Client: What kind of surface does this minibinder cover? The target is oligoribonuclease from Candidatus Dependentiae.

Target sequence: MDRLQTNLVWIDLEMTGLNLPEDTILEMASLVTNNNLDIIGYGPALVIHQSDETLAKMDAWNQKYHTASGLVDQVRRSTVSLQEAEEQTLIFLQQFVVTGTASLCGNSVWQDRAFIHQHMPKLDAFLNYRIIDVSSIKEVVRRWYPRSAGAKFVKPDNHRALEDIVQSVEELKYYRTHFFIADVSSLQGT

Starting binder, 66 residues: MSEEEDLEERLANALYFTKAAERVYKRHKKNGDPELAAEALYIHRKYKRKAKELEEQLEEHRRRKQ

Backbone model:
Amino acid sequence: MDRLQTNLVWIDLEMTGLNLPEDTILEMASLVTNNNLDIIGYGPALVIHQSDETLAKMDAWNQKYHTASGLVDQVRRSTVSLQEAEEQTLIFLQQFVVTGTASLCGNSVWQDRAFIHQHMPKLDAFLNYRIIDVSSIKEVVRRWYPRSAGAKFVKPDNHRALEDIVQSVEELKYYRTHFFIADVSSLQGT
Amino acid sequence: MSEEEDLEERLANALYFTKAAERVYKRHKKNGDPELAAEALYIHRKYKRKAKELEEQLEEHRRRKQ
């Protein structure tokens, strides 16, 4: 296999809210796939420490959501800083990805990219500027195939960051199988 | 999570990143990227020291439980 072939970086974040520059990162999970969407490495799932002052600034919805998931308690107990989370993720990624080559992937990942740009500039510089946003594919599928409605992709009940990013990979595979024409090279061999 | 389980998990993570940083160091050295190799080596040494500190804390915690 050509080592210079582009791999894909998948990241999911949990955040204090959606407003930059005020809001920040509470949790980050990552993994790497090849172009065929096979997972070739699981990255660290990192809960990032934030002060009680920072956590208190979250709106009521985020307070309720992150308290209910147990994330608030984990954030208080964590010993991992933003800088350490960036460092650990970068060490993981450098085992599988050449600097500057990998597109960032996930659901609504444009938002994750904005937070990475603000809070993790070394990670931002490591990634290619392109993204693969699975939520954009979902929007196209819903609009072009309204009778199908992307039917039968069932969202799991689990809201953990690592499992969420694995589900994003499965979601993109689902759309490839049902709504994209078959790979021409696979047709040559079948 | 118990204090022992927390220390064990943190030690496992520190050991993982010690090895991962060593692999990245070797890769950058092979590729002729001395600045990136030096950064990876620094991170390797950082996590190696952290792992040693966590081993000592875990040993002391276990002694106190006995």

Consultant: Mostly the exposed side of a target helix, where hydrophobic I91 lies between acidic E84 and E87 at one end and polar Q94 and Q95 at the other, with Q88 close by. Binder helix 1 runs along the glutamines, helix 2 faces the glutamates, and both meet I91. Every structure and outcome here is computed rather than measured.

Client: Each round is compared with the best design so far, the reference, beginning with the starting binder. What does Y47K do?

Consultant: Binder Y47, on helix 2, hydrogen bonds to target E87 and Q88 and rests against Q88. With lysine, the design ranks far lower. No reliable bound arrangement emerges. A positive charge might seem to suit this acidic area, but it probably cannot replace the ring's packing and the hydroxyl's bonding.

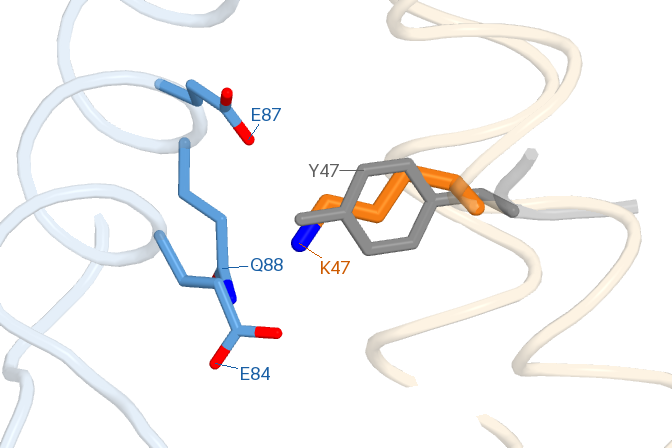
Y47K beside target E84, E87 and Q88, with the old side chain gray, the new one orange and target residues blue. In every panel, a dashed line is a polar contact in that particular model; the text counts only contacts that most of the models share.

Client: What about V24L?

Consultant: V24, on binder helix 1, sits against target Q94. Leucine ranks far lower, and the binder's placement becomes uncertain. Although both side chains are hydrophobic, the longer one may not fit the space.

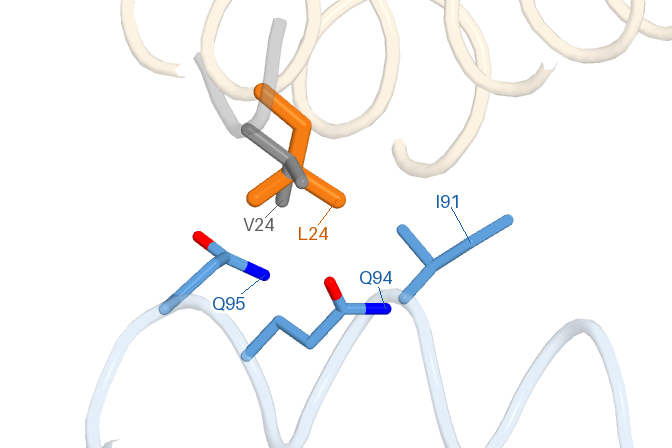
V24L with target I91, Q94 and Q95.

Client: How does K46A fare?

Consultant: K46 reaches from binder helix 2 to form a salt bridge with target E87. The alanine version ranks far below the reference and has no dependable docking. Alanine has neither charge nor reach, so losing the bridge is the likely cause.

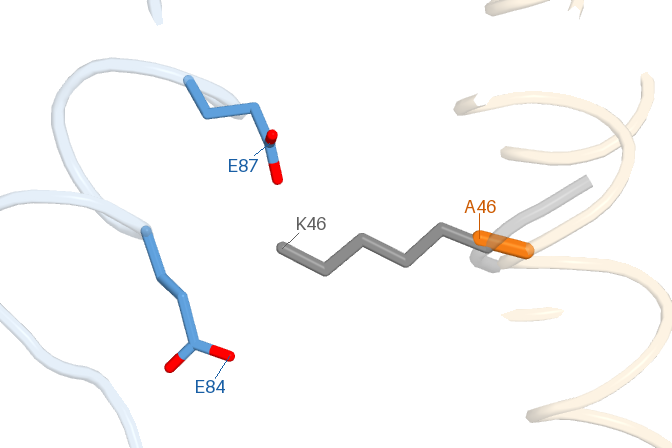
K46A laid onto the earlier design's pose, near target E84 and E87.

Client: And F17N, on helix 1?

Consultant: Binder F17 lies against target P44 and Q88. This change ranks far lower, leaving no trustworthy picture of the complex. Small, polar asparagine presumably lacks the nonpolar surface this position needs.

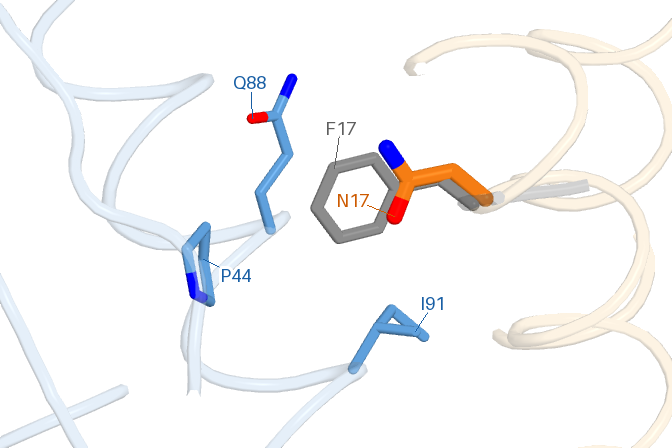
F17N superimposed on the earlier pose, with target P44, Q88 and I91.

Client: What happens with R23G?

Consultant: R23, on binder helix 1, hydrogen bonds to target Q95. The design ranks about level with the reference, which stays in place. Glycine makes no lasting contact with the target, suggesting that the arginine's bond is dispensable.

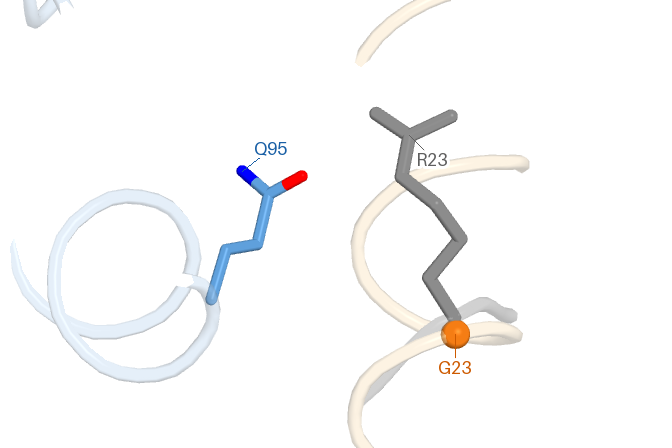
R23G next to target Q95.

Client: Where does K50Y land?

Consultant: Binder K50, on helix 2, pairs its charge with target E84. Tyrosine ranks lower, and the prediction cannot place the binder with confidence. A neutral ring cannot keep that salt bridge, which may account for the drop.

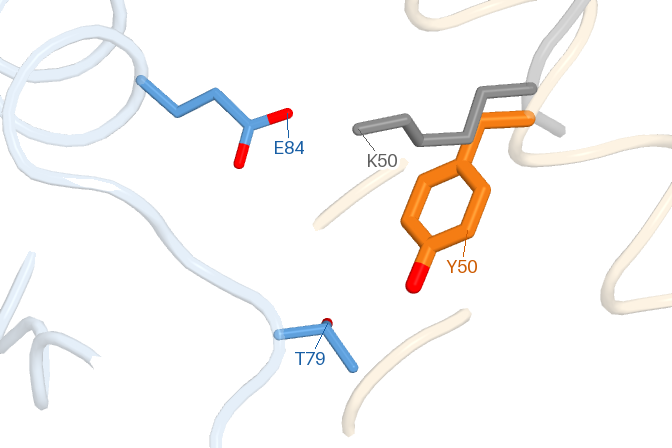
K50Y near target T79 and E84.

Client: What does R23T give?

Consultant: It replaces the same binder arginine that bonds to target Q95. The design ranks higher and becomes the reference. Threonine only grazes Q95, so the contacts do not explain the gain. Simply removing arginine seems insufficient, since glycine leaves the ranking about where it was.

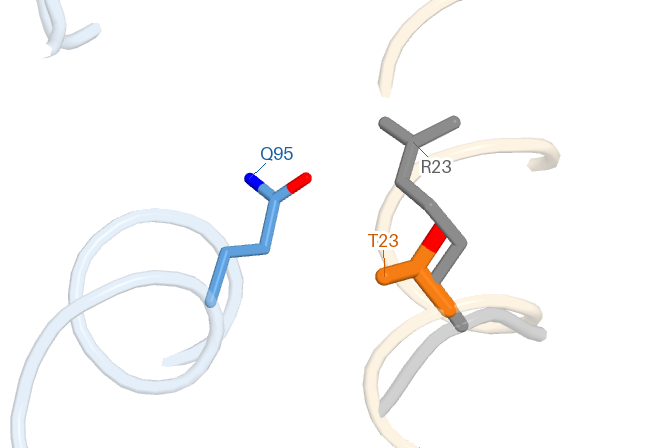
R23T alongside target Q95.

Client: With T23 in place, how does F17M do?

Consultant: The binder's phenylalanine leans on target P44 and Q88. Methionine ranks higher and is carried forward. It lies against Q88 and I91, while binder N13 gains a hydrogen bond to Q88. Unlike asparagine, methionine keeps the position hydrophobic, and its flexibility probably lets it reach I91 more easily than a rigid ring can.

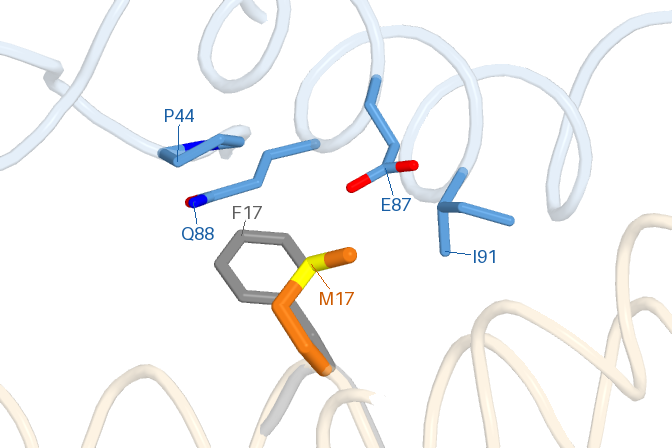
F17M among target P44, E87, Q88 and I91.

Client: What about R27F and H28Y together?

Consultant: Both are on binder helix 1. R27 hydrogen bonds to the backbone of target Q94 and Q95 and rests on Q95, while H28 hydrogen bonds to Q94. The pair ranks lower. F27 finds no stable contact, and Y28 lies against Q94 without the bond. Lost contacts at either position could be responsible.

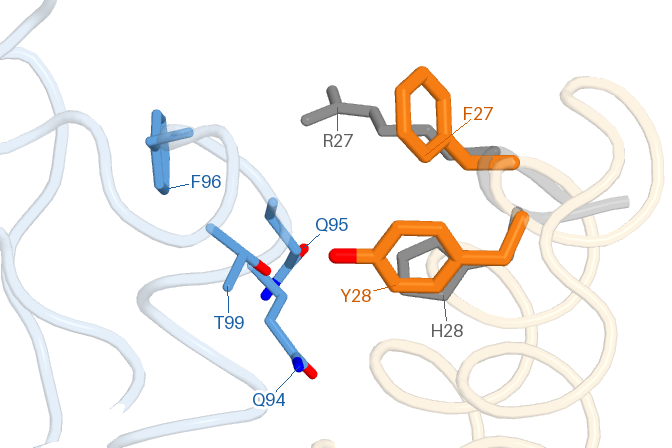
R27F and H28Y with target Q94, Q95, F96 and T99.

Client: And R10I combined with A21L?

Consultant: On binder helix 1, R10 just brushes target T79, and A21 tucks against target I91. This design ranks far lower, with no convincing bound position. Leucine may be too bulky for alanine's space, though its effect cannot be separated from that of R10I.

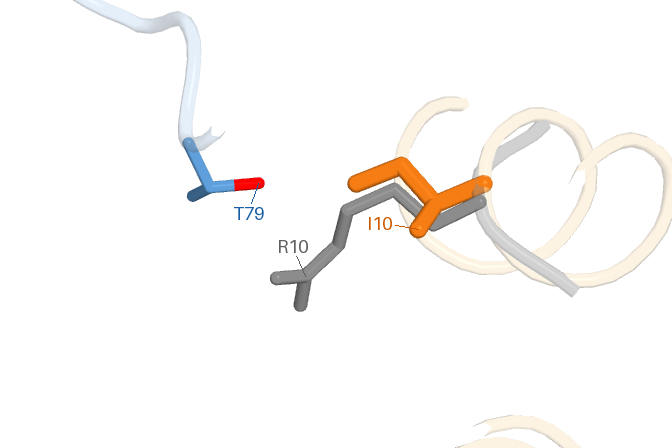
R10I overlaid on the earlier pose, near target T79.

Client: How does V24Y compare?

Consultant: In the current reference, binder V24 touches target I91 and Q94. Tyrosine ranks far lower, and the docking is unresolved. Taken with the leucine result, this suggests a snug site with little room beyond valine.

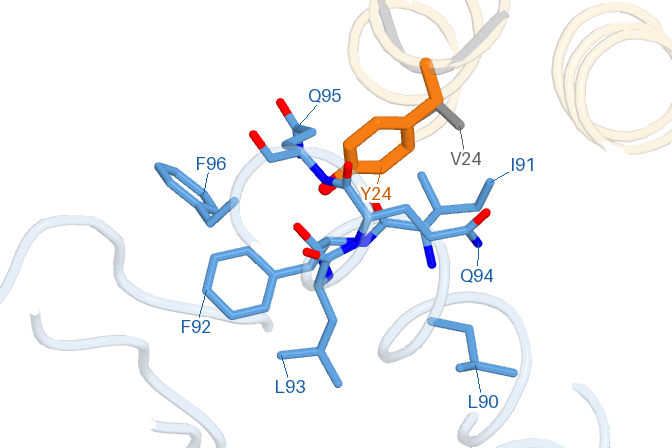
V24Y placed on the earlier pose, with target residues L90 through F96.

Client: What comes of Y16F with K46N?

Consultant: Binder Y16, on helix 1, hydrogen bonds to target Q95, and K46 bridges to target E87. Together the changes rank far lower. F16 only skims target Y42, P44 and F92, and N46 holds no steady contact. Binder A20 and T23 now meet Q95, but binder Y47 loses its bond to E87 and K50 its bridge to E84. The hold on the acidic patch appears to loosen, consistent with K46A, although Y16F may contribute.

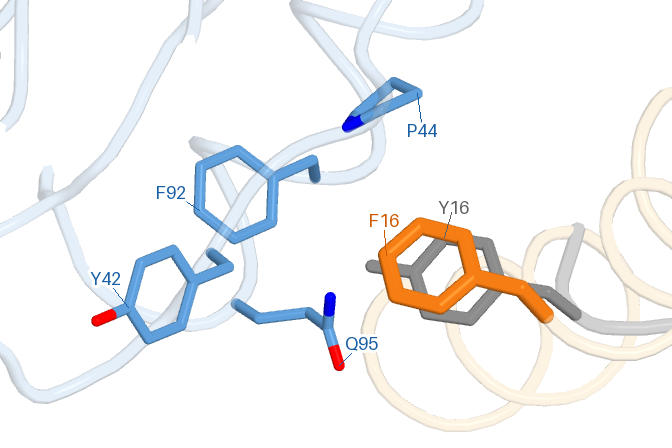
Y16F with target Y42, P44, F92 and Q95.

Client: What about A21Y plus R27K?

Consultant: Binder A21 contacts target I91, while R27 bonds to the target backbone at Q94 and Q95 and lies along Q95. The result ranks far below the reference, without a reliable placement. Crowding at position 21 is again plausible, but neither round that enlarges this alanine does so alone.

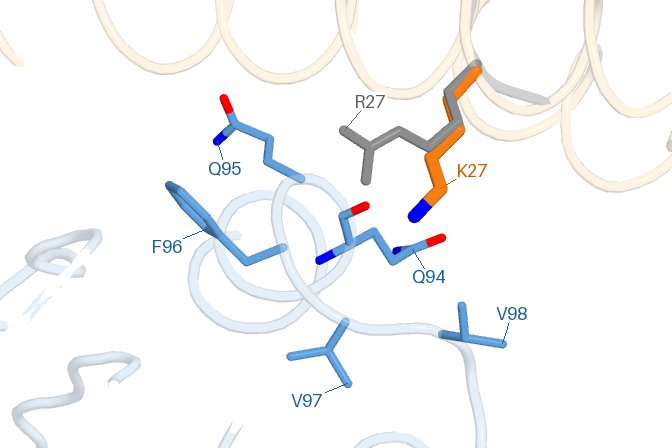
R27K set onto the earlier pose, beside target residues Q94 through V98.

Client: And Y16K with H28Y?

Consultant: Binder Y16 and H28 hydrogen bond to target Q95 and Q94, respectively. The combination ranks lower. K16 has no consistent partner, Y28 rests on Q94, and binder R27 stops packing against Q95. Giving up the bonds to these glutamines probably hurts, but the share of each change is unknown.

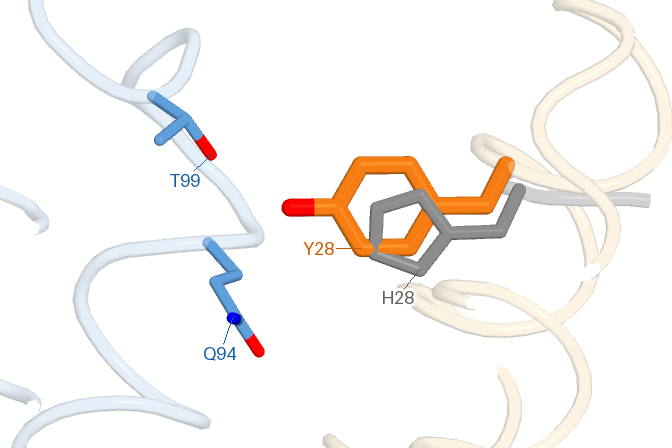
H28Y near target Q94 and T99.

Client: What does I43M do on helix 2?

Consultant: Binder I43 presses against target E87 and I91. Methionine here ranks lower. It keeps those partners, and binder Y47 even gains packing against both, so the contacts leave the drop unexplained. Perhaps the stiffer, branched isoleucine fits with less loss of freedom.

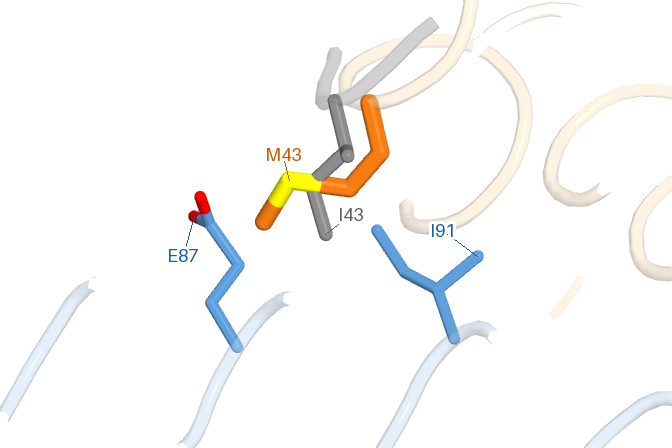
I43M against target E87 and I91.

Client: How does R27I turn out?

Consultant: It removes the binder arginine that bonds to the backbone of target Q94 and Q95 and rests on Q95. The design ranks higher, making it the new reference. Isoleucine keeps the packing on Q95 without the hydrogen bonds. A compact nonpolar side chain may do that job more cheaply than a long, charged one that must be ordered and partly stripped of water. The earlier paired drops involving R27 are therefore hard to blame on its lost bonds alone.

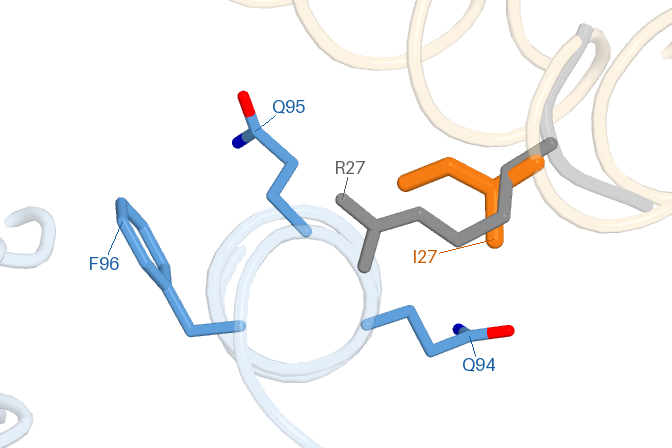
R27I with target Q94, Q95 and F96.

Client: What about N31E together with K50R?

Consultant: Binder N31, on helix 1, has no regular target contact, while K50 forms a salt bridge with target E84. This pair ranks higher, and both changes are kept. E31 makes a salt bridge with target R3, binder I27 also comes to rest against R3, and R50 preserves the bridge to E84. Matching charges at both ends of the interface probably helps, though neither change can be credited separately.

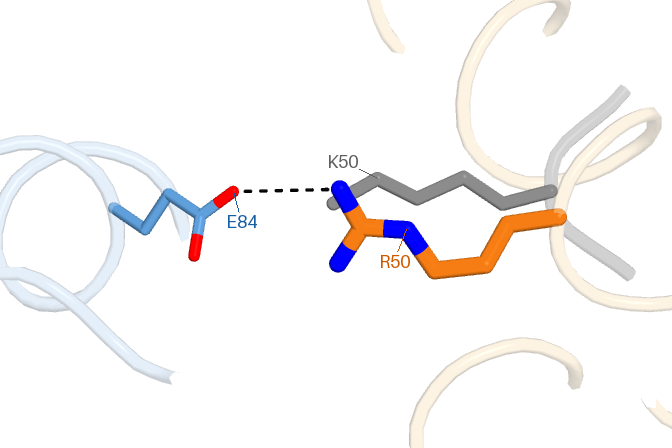
K50R facing target E84.

Client: Which design comes out best overall?

Consultant: The one carrying F17M, R23T, R27I, N31E and K50R. It ranks far higher than the start, and its interface is predicted with confidence.

Its sequence: MSEEEDLEERLANALYMTKAAETVYKIHKKEGDPELAAEALYIHRKYKRRAKELEEQLEEHRRRKQ

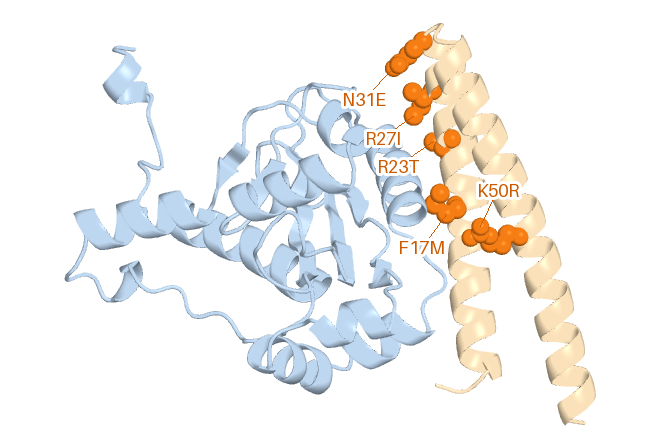
The whole final complex, with the target pale blue, the binder pale orange and side chains that differ from the start as orange spheres.

Client: So what does this target want from a binder?

Consultant: The predictions favor a closely fitted hydrophobic center around target I91, made of binder M17, A21, V24 and I43. That means a flexible nonpolar side chain at 17, branched ones at 24 and 43, and probably a small one at 21.

At the acidic end, they favor positive binder residues at 46 and 50, facing target E87 and E84, with binder Y47 bonding to E87 and Q88. Along the glutamines, binder N13, Y16 and H28 supply hydrogen bonds to target Q88, Q95 and Q94, respectively, although no round isolates their value. Isoleucine is preferred to arginine at binder position 27, and so is threonine at 23, for less clear reasons. An acidic residue at 31 can reach target R3 and is favored in combination with binder R50.

The predictions argue against a small polar residue at 17, extra bulk at 24, methionine at 43, lysine in place of Y47, and removing the positive charge at 46 or 50. Enlarging A21 or replacing Y16 or H28 also looks risky, though that evidence comes only from paired changes.